# Reshaping a nanobody against a FeoA domain protein

The target is a FeoA domain protein from Eubacteriales.

Target sequence: MPLLLAETGTSYTIVRICGSEKIKHYLESLGFIAGTAIVVVSKFNDYFLVNVKGSRIGIGREMAKRVIIR

Starting nanobody, numbered sequentially along the chain: EVQLVESGGGLVQPGGSLTLSCAASGFISSSDVLAWYRQAPGKKRELVAAIYGDGEAFYMDSVKGRFTISRDNAKNSVYLQMNSLRAEDTAVYYCARTVLSNLDDPSWGQGTLVTVSS

Predicted structure:
Amino acid sequence: MPLLLAETGTSYTIVRICGSEKIKHYLESLGFIAGTAIVVVSKFNDYFLVNVKGSRIGIGREMAKRVIIR
Amino acid sequence: EVQLVESGGGLVQPGGSLTLSCAASGFISSSDVLAWYRQAPGKKRELVAAIYGDGEAFYMDSVKGRFTISRDNAKNSVYLQMNSLRAEDTAVYYCARTVLSNLDDPSWGQGTLVTVSS
């Protein structure tokens, strides 16, 4: 499912990044790699604070639509 | 608070089709995310399909190509066209509405039962 719809505080696994090659390269450079665990720490409006590999990273709503999780 | 009411569930044979409808009791913003979830007995509720404000849709892999989500903002409604139904699609289907200012508190309908059986 898209990360946008993830339950806060639940651990998921990144399945893939969808969208343009620009979007894929950007998100992968931040550590959004298939097989990596991810937790949404908080959400508000257009901003998602996530924990990926122990780092807290903020991404916008459009990017959260592109991170596919399970 | 917006109330959501699902309809269109029923008994259908494998390979059959159903259309689920979800009507909201109040205004649905064009920026809201509308979705269908399903829950089979003894399983977790899972996202089936979502439609964003710009009309872009997401589908779970097992329904992609068989199901189509759509929204009618003028009628405050969301639909799920289900084709080529399989026994594994048997579940209670829930409509959900998520507001961007409060993504942790979606509104849920009461659900509609879909049974796919010979």

Every structure here, and every gain or loss, is estimated by computation rather than measured.

## Phe58Tyr

Problem: What does Phe58Tyr, which adds a hydroxyl to a ring in the binder's CDR2, do?

Solution: The modelled interface improves, and this variant becomes the incumbent, the design that later mutations build on. Tyr58 keeps the phenylalanine's packing against target Met1, Pro2 and Ile68 and adds a hydrogen bond to the Met1 backbone, probably anchoring the ring. Binder Leu47 also gains contact with target Pro2.

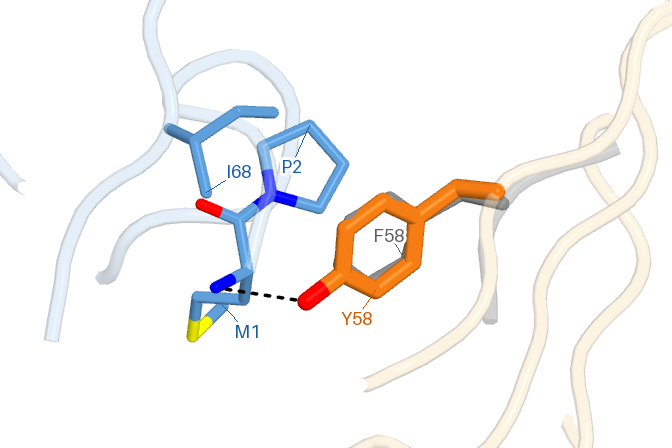
Phe58Tyr, with the old side chain in gray, the new one in orange, and target Met1, Pro2 and Ile68 in blue. Here and below, any dashes link polar atoms that lie close in one sampled model; some don't hold up in repeat predictions, and the text doesn't count them.

## Glu56Gln

Problem: How does Glu56Gln, which removes a negative charge from CDR2, fare?

Solution: By the model, the variant is less likely to bind. Glu56 forms salt bridges with Lys65 and Arg66 on a target helix, whereas glutamine only grazes Lys65. The two side chains are similar in size, so charge is probably what counts.

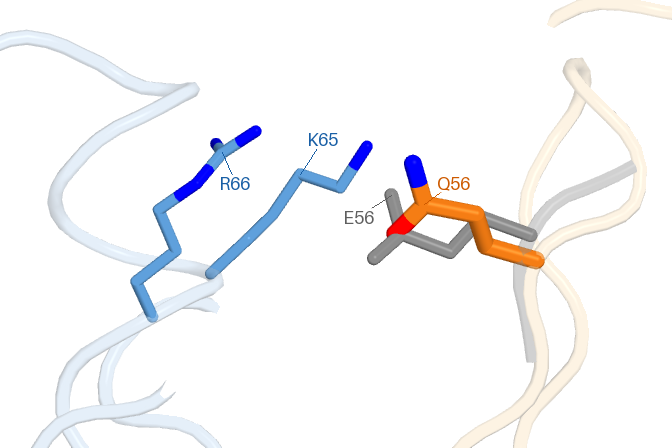
Glu56Gln beside target Lys65 and Arg66.

## Tyr52Asp

Problem: What happens when Tyr52Asp trades a CDR2 ring for a short acid?

Solution: The modelled interface deteriorates sharply. Tyr52 rests against target Leu4 and Lys65, and with aspartate the binder cannot be placed reliably. An acid could in principle pair with lysine, but it offers little of the ring's packing surface.

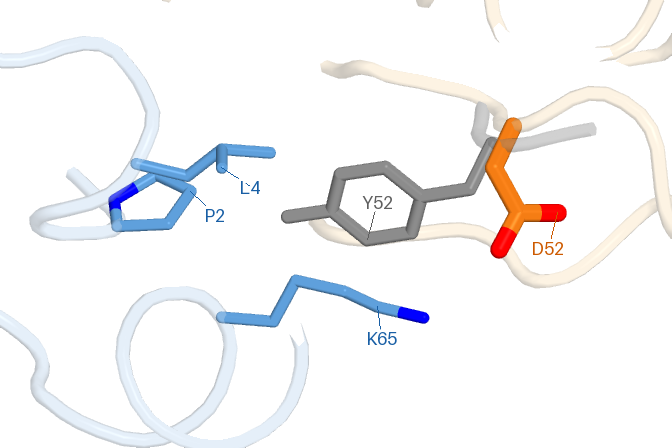
Tyr52Asp laid onto the incumbent's pose, with target Pro2, Leu4 and Lys65.

## Tyr52Met

Problem: What does a flexible, nonpolar side chain do at the same position, in Tyr52Met?

Solution: Binding becomes far less likely, by the model. No dependable pose emerges to replace tyrosine's contacts with target Leu4 and Lys65, which suggests that hydrophobicity alone is not enough.

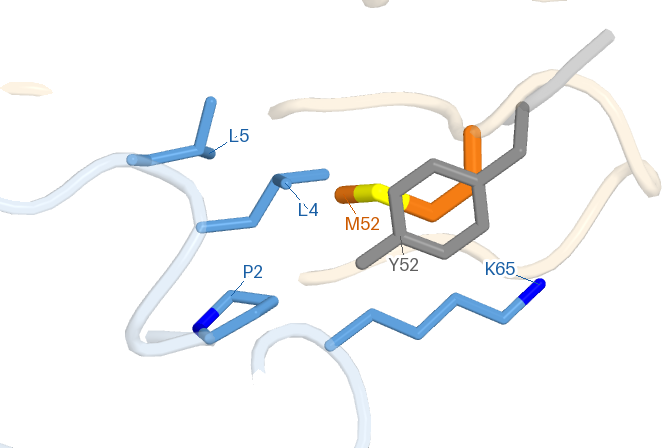
Tyr52Met among target Pro2, Leu4, Leu5 and Lys65.

## Glu56Tyr

Problem: How does CDR2 respond to an extra aromatic ring, through Glu56Tyr?

Solution: The modelled interface deteriorates badly, and the pose is uncertain. Tyrosine cannot make glutamate's salt bridges to target Lys65 and Arg66, and its bulk may explain why it fares worse than glutamine.

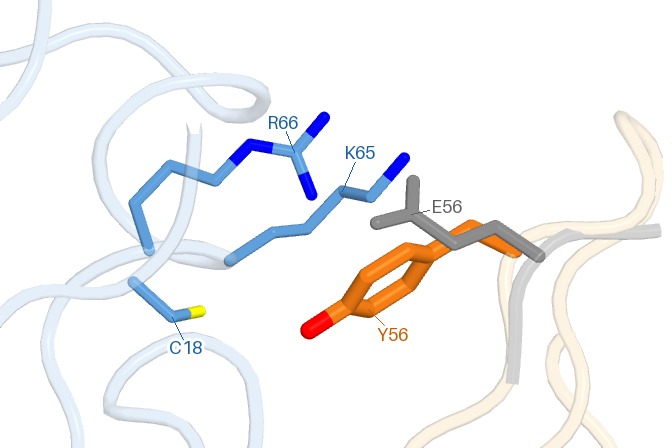
Glu56Tyr overlaid on the incumbent's pose, near target Cys18, Lys65 and Arg66.

## Tyr58Met

Problem: What follows from Tyr58Met, which swaps the new CDR2 tyrosine for an unbranched chain?

Solution: The model rates this variant much less likely to bind and finds no settled pose. Methionine lacks both the ring that lies against target Met1, Pro2 and Ile68 and the hydroxyl that suits the Met1 backbone. Either loss could contribute.

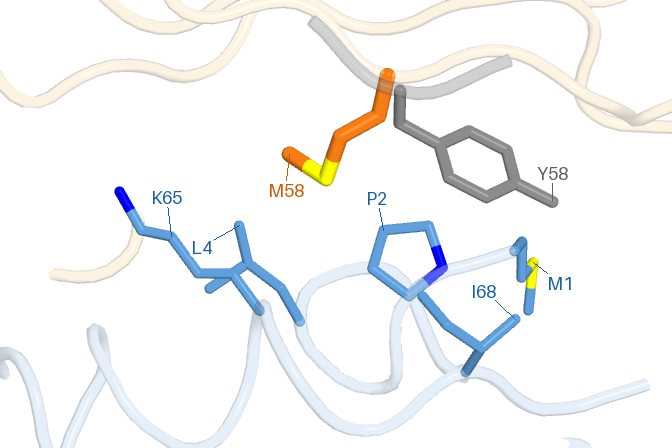
Tyr58Met with target Met1, Pro2, Leu4, Lys65 and Ile68.

## Tyr52Val

Problem: How does a compact, branched residue behave in CDR2, with Tyr52Val?

Solution: A large deterioration of the modelled interface follows, leaving the binder's placement unclear. Valine is probably too short to span target Leu4 and Lys65 as tyrosine does.

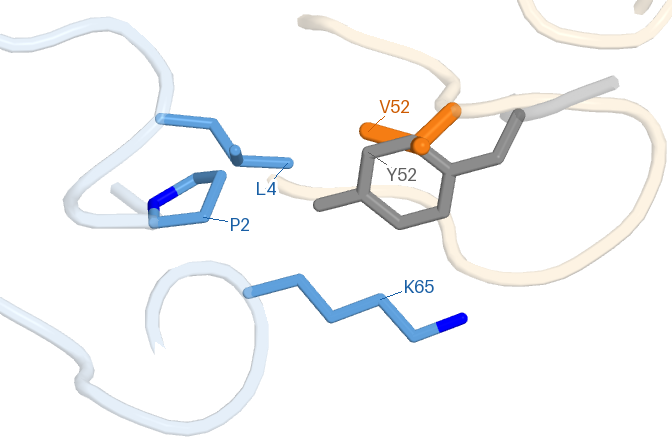
Tyr52Val near target Pro2, Leu4 and Lys65.

## Asp104Trp

Problem: What is the effect of Asp104Trp, which puts a large aromatic group in CDR3?

Solution: The variant is far less likely to bind, according to the model. Asp104 makes a hydrogen bond to target Thr8 and a salt bridge to target Lys43. Tryptophan yields no trustworthy pose, plausibly because it brings uncharged bulk to a polar spot.

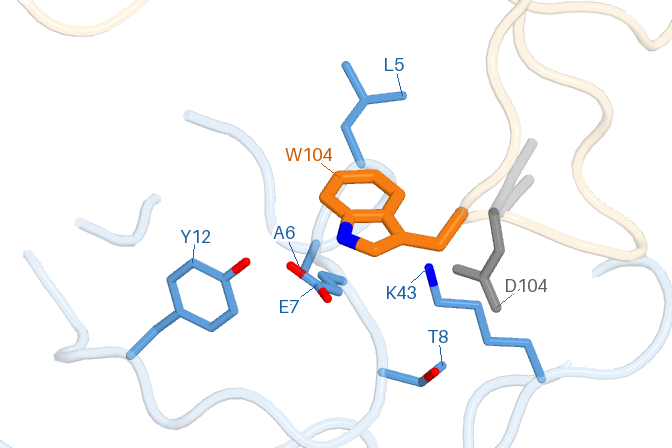
Asp104Trp with target Leu5, Ala6, Glu7, Thr8, Tyr12 and Lys43.

## Val33Ile

Problem: What difference does one more carbon make in CDR1, through Val33Ile?

Solution: The modelled interface improves, so Ile33 joins Tyr58 in the incumbent. Valine touches target Leu5, while isoleucine reaches Leu4 too, apparently covering more of this nonpolar loop. A close approach between two positive charges, binder Lys64 and target Arg16, also disappears, which may help.

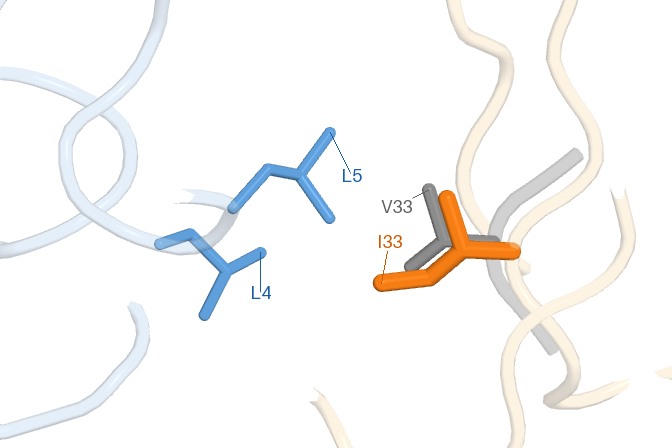
Val33Ile beside target Leu4 and Leu5.

## Asp104Ser

Problem: How does Asp104Ser, which leaves this CDR3 position small and polar but neutral, perform?

Solution: The modelled interface deteriorates severely. Serine only brushes target Thr8 and Lys43, losing the hydrogen bond to the former and the packing and salt bridge with the latter. With both large and small replacements doing poorly, aspartate's charge and reach appear important.

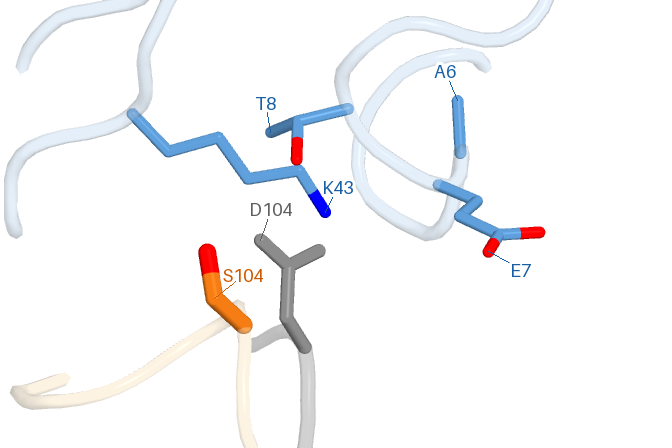
Asp104Ser with target Ala6, Glu7, Thr8 and Lys43.

## Asp54Arg

Problem: What happens when Asp54Arg reverses a charge in CDR2?

Solution: By the model, binding is much less likely. Aspartate's salt bridge to target Lys65 is lost, and arginine, which that lysine would tend to repel, finds no lasting partner. Binder Lys64 also sits near target Arg16 again.

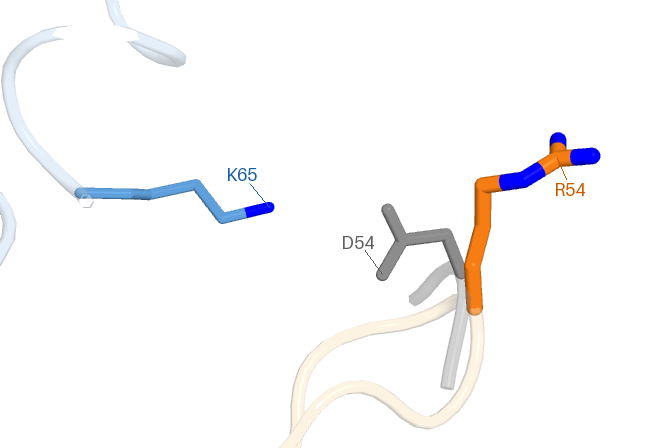
Asp54Arg and target Lys65.

## Ser101Thr

Problem: What does an added methyl group do in CDR3, with Ser101Thr?

Solution: The modelled interface deteriorates. Neither serine nor threonine touches the target consistently, so the contacts do not explain this result.

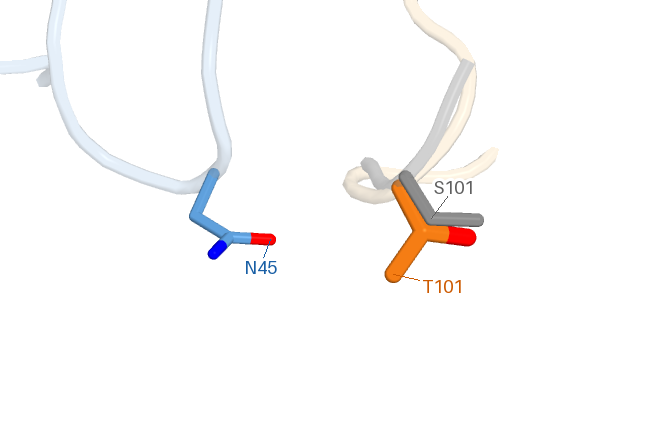
Ser101Thr shown with target Asn45.

## Glu56Tyr with Ile33

Problem: How does Glu56Tyr in CDR2 fare now that the incumbent carries Ile33?

Solution: Again the model makes the variant far less likely to bind, with no reliable pose. In this incumbent, Glu56 pairs with target Arg66 but lies near the like-charged target Glu62. Any relief from that repulsion seems outweighed by losing the salt bridge and accommodating a ring.

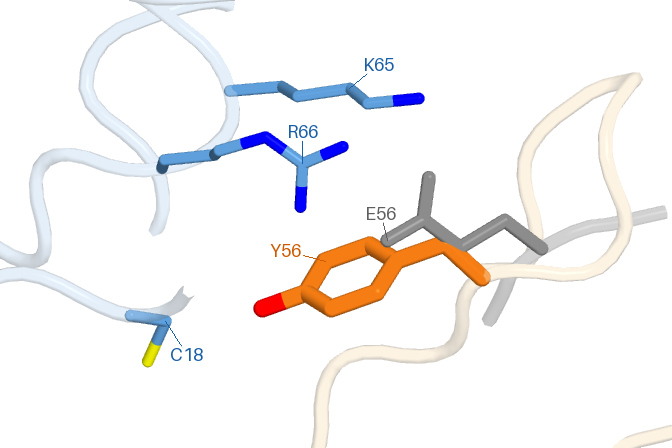
Glu56Tyr beside target Cys18, Lys65 and Arg66.

## Leu100Ile

Problem: What comes of moving a side-chain branch in CDR3, through Leu100Ile?

Solution: This variant is less likely to bind, by the model. Both isomers lean on Arg61 in a target helix, so the contacts offer no clear reason. Branching nearer the backbone might suit the loop less well.

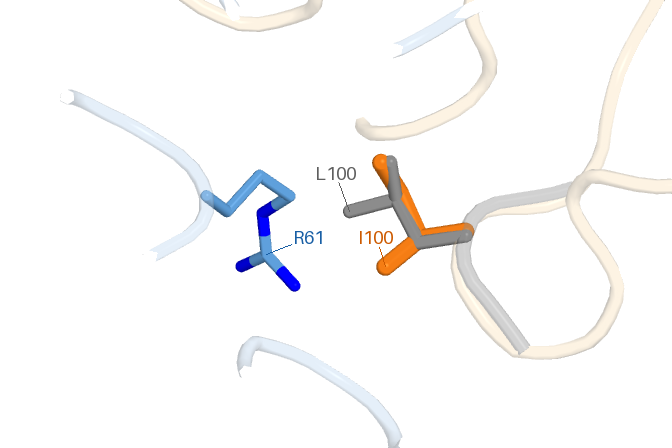
Leu100Ile next to target Arg61.

## Tyr52Arg

Problem: How does a long, positive side chain behave in CDR2, with Tyr52Arg?

Solution: The modelled interface deteriorates steeply, and no convincing pose remains. The mutation removes the ring that meets target Leu4 and Lys65, and it may bring a repelling charge near that lysine.

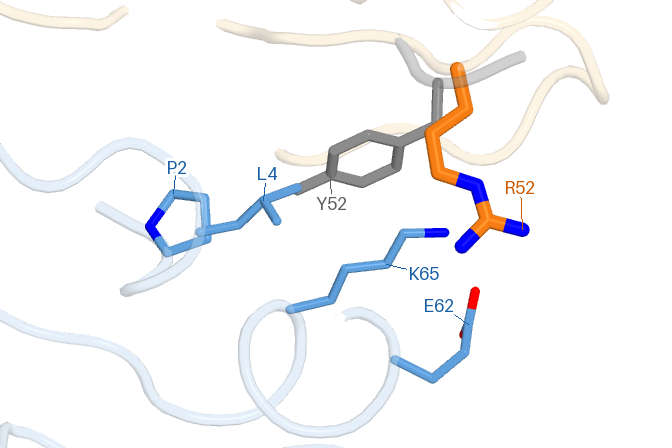
Tyr52Arg laid onto the incumbent's pose, with target Pro2, Leu4, Glu62 and Lys65.

## Tyr52Ile

Problem: What does Tyr52Ile, a step up in size from valine, do at this CDR2 position?

Solution: The model finds binding far less likely and cannot place the binder with confidence. Three aliphatic replacements have now done poorly, suggesting that target Leu4 and Lys65 favor tyrosine's broad, flat face.

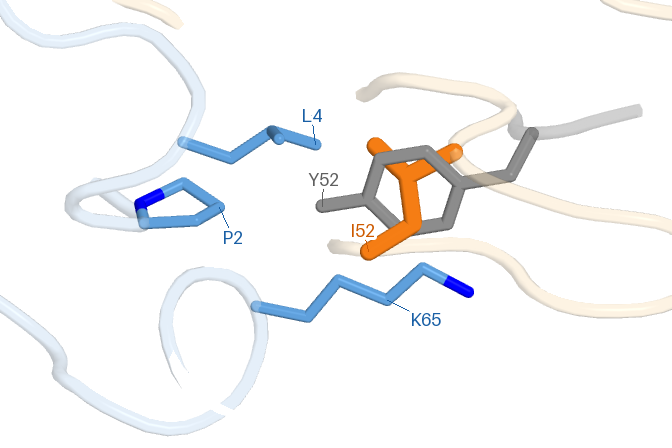
Tyr52Ile near target Pro2, Leu4 and Lys65.

## Thr98Phe

Problem: What happens when Thr98Phe replaces a small polar residue in CDR3 with a ring?

Solution: The modelled interface improves, and Phe98 is carried into the incumbent. Threonine makes no persistent contact, but phenylalanine reaches target Leu5, probably extending the nonpolar patch that binder Ile33 helps form. Binder Leu103 also gains contact with target Leu4 while losing it with target Lys43.

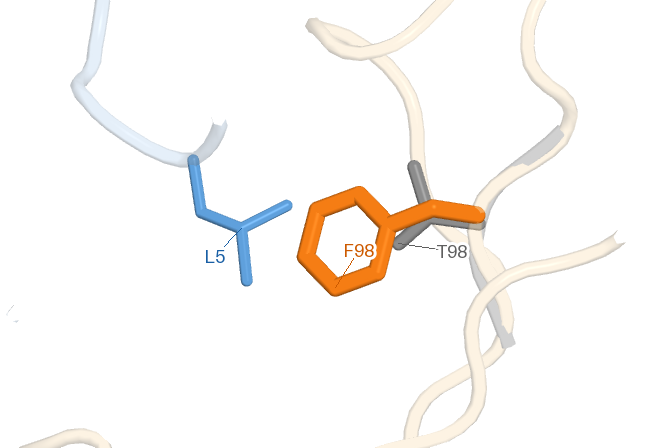
Thr98Phe beside target Leu5.

## Tyr52Arg with Phe98

Problem: How does Tyr52Arg in CDR2 fare with Phe98 in place?

Solution: Once more the modelled interface deteriorates greatly, with the pose left in doubt. The added packing in CDR3 apparently cannot make up for tyrosine's contacts with target Leu4 and Lys65.

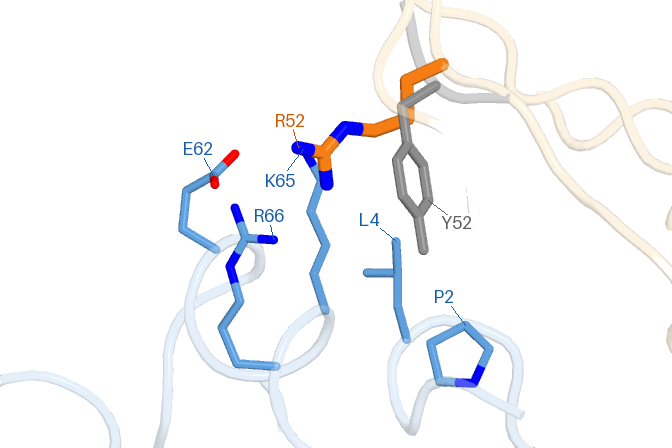
Tyr52Arg overlaid on the incumbent's pose, with target Pro2, Leu4, Glu62, Lys65 and Arg66.

## Val33Ile, Phe58Tyr and Thr98Phe together

The best design of the series carries these three mutations. By the model, it is far more likely to bind than the starting nanobody, and its interface is predicted with confidence.

Final sequence: EVQLVESGGGLVQPGGSLTLSCAASGFISSSDILAWYRQAPGKKRELVAAIYGDGEAYYMDSVKGRFTISRDNAKNSVYLQMNSLRAEDTAVYYCARFVLSNLDDPSWGQGTLVTVSS

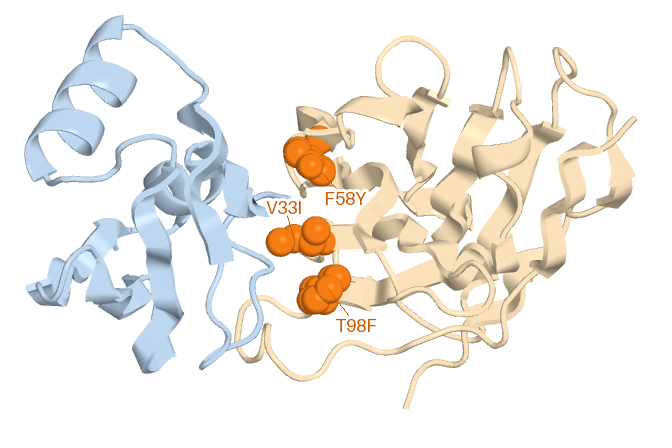
The final complex, with the target in pale blue, the binder in pale orange and the side chains that differ from the start as orange spheres.

## What this target wants from a binder

The predictions favor nonpolar cover for the target's N-terminal loop. Binder Ile33 and Phe98 reach its leucines better than the smaller residues they replace, and Leu47 and Leu103 add packing. Two binder tyrosines appear central: Tyr58 combines ring packing with a hydrogen bond to the target backbone, and Tyr52 spans target Leu4 and Lys65.

Around this patch, the predictions favor acids facing the target's positive charges: binder Asp54 with Lys65, Glu56 with Arg66, and Asp104 with Lys43. Binder Asp61 also pairs with target Arg16, though no variant tests it.

The changes to avoid, by the model, are replacing either tyrosine with a nonaromatic residue and giving up the negative charge at binder positions 54, 56 or 104. Even conservative mutations of binder Leu100 and Ser101 carry a predicted cost, so leucine and serine remain the favored choices there.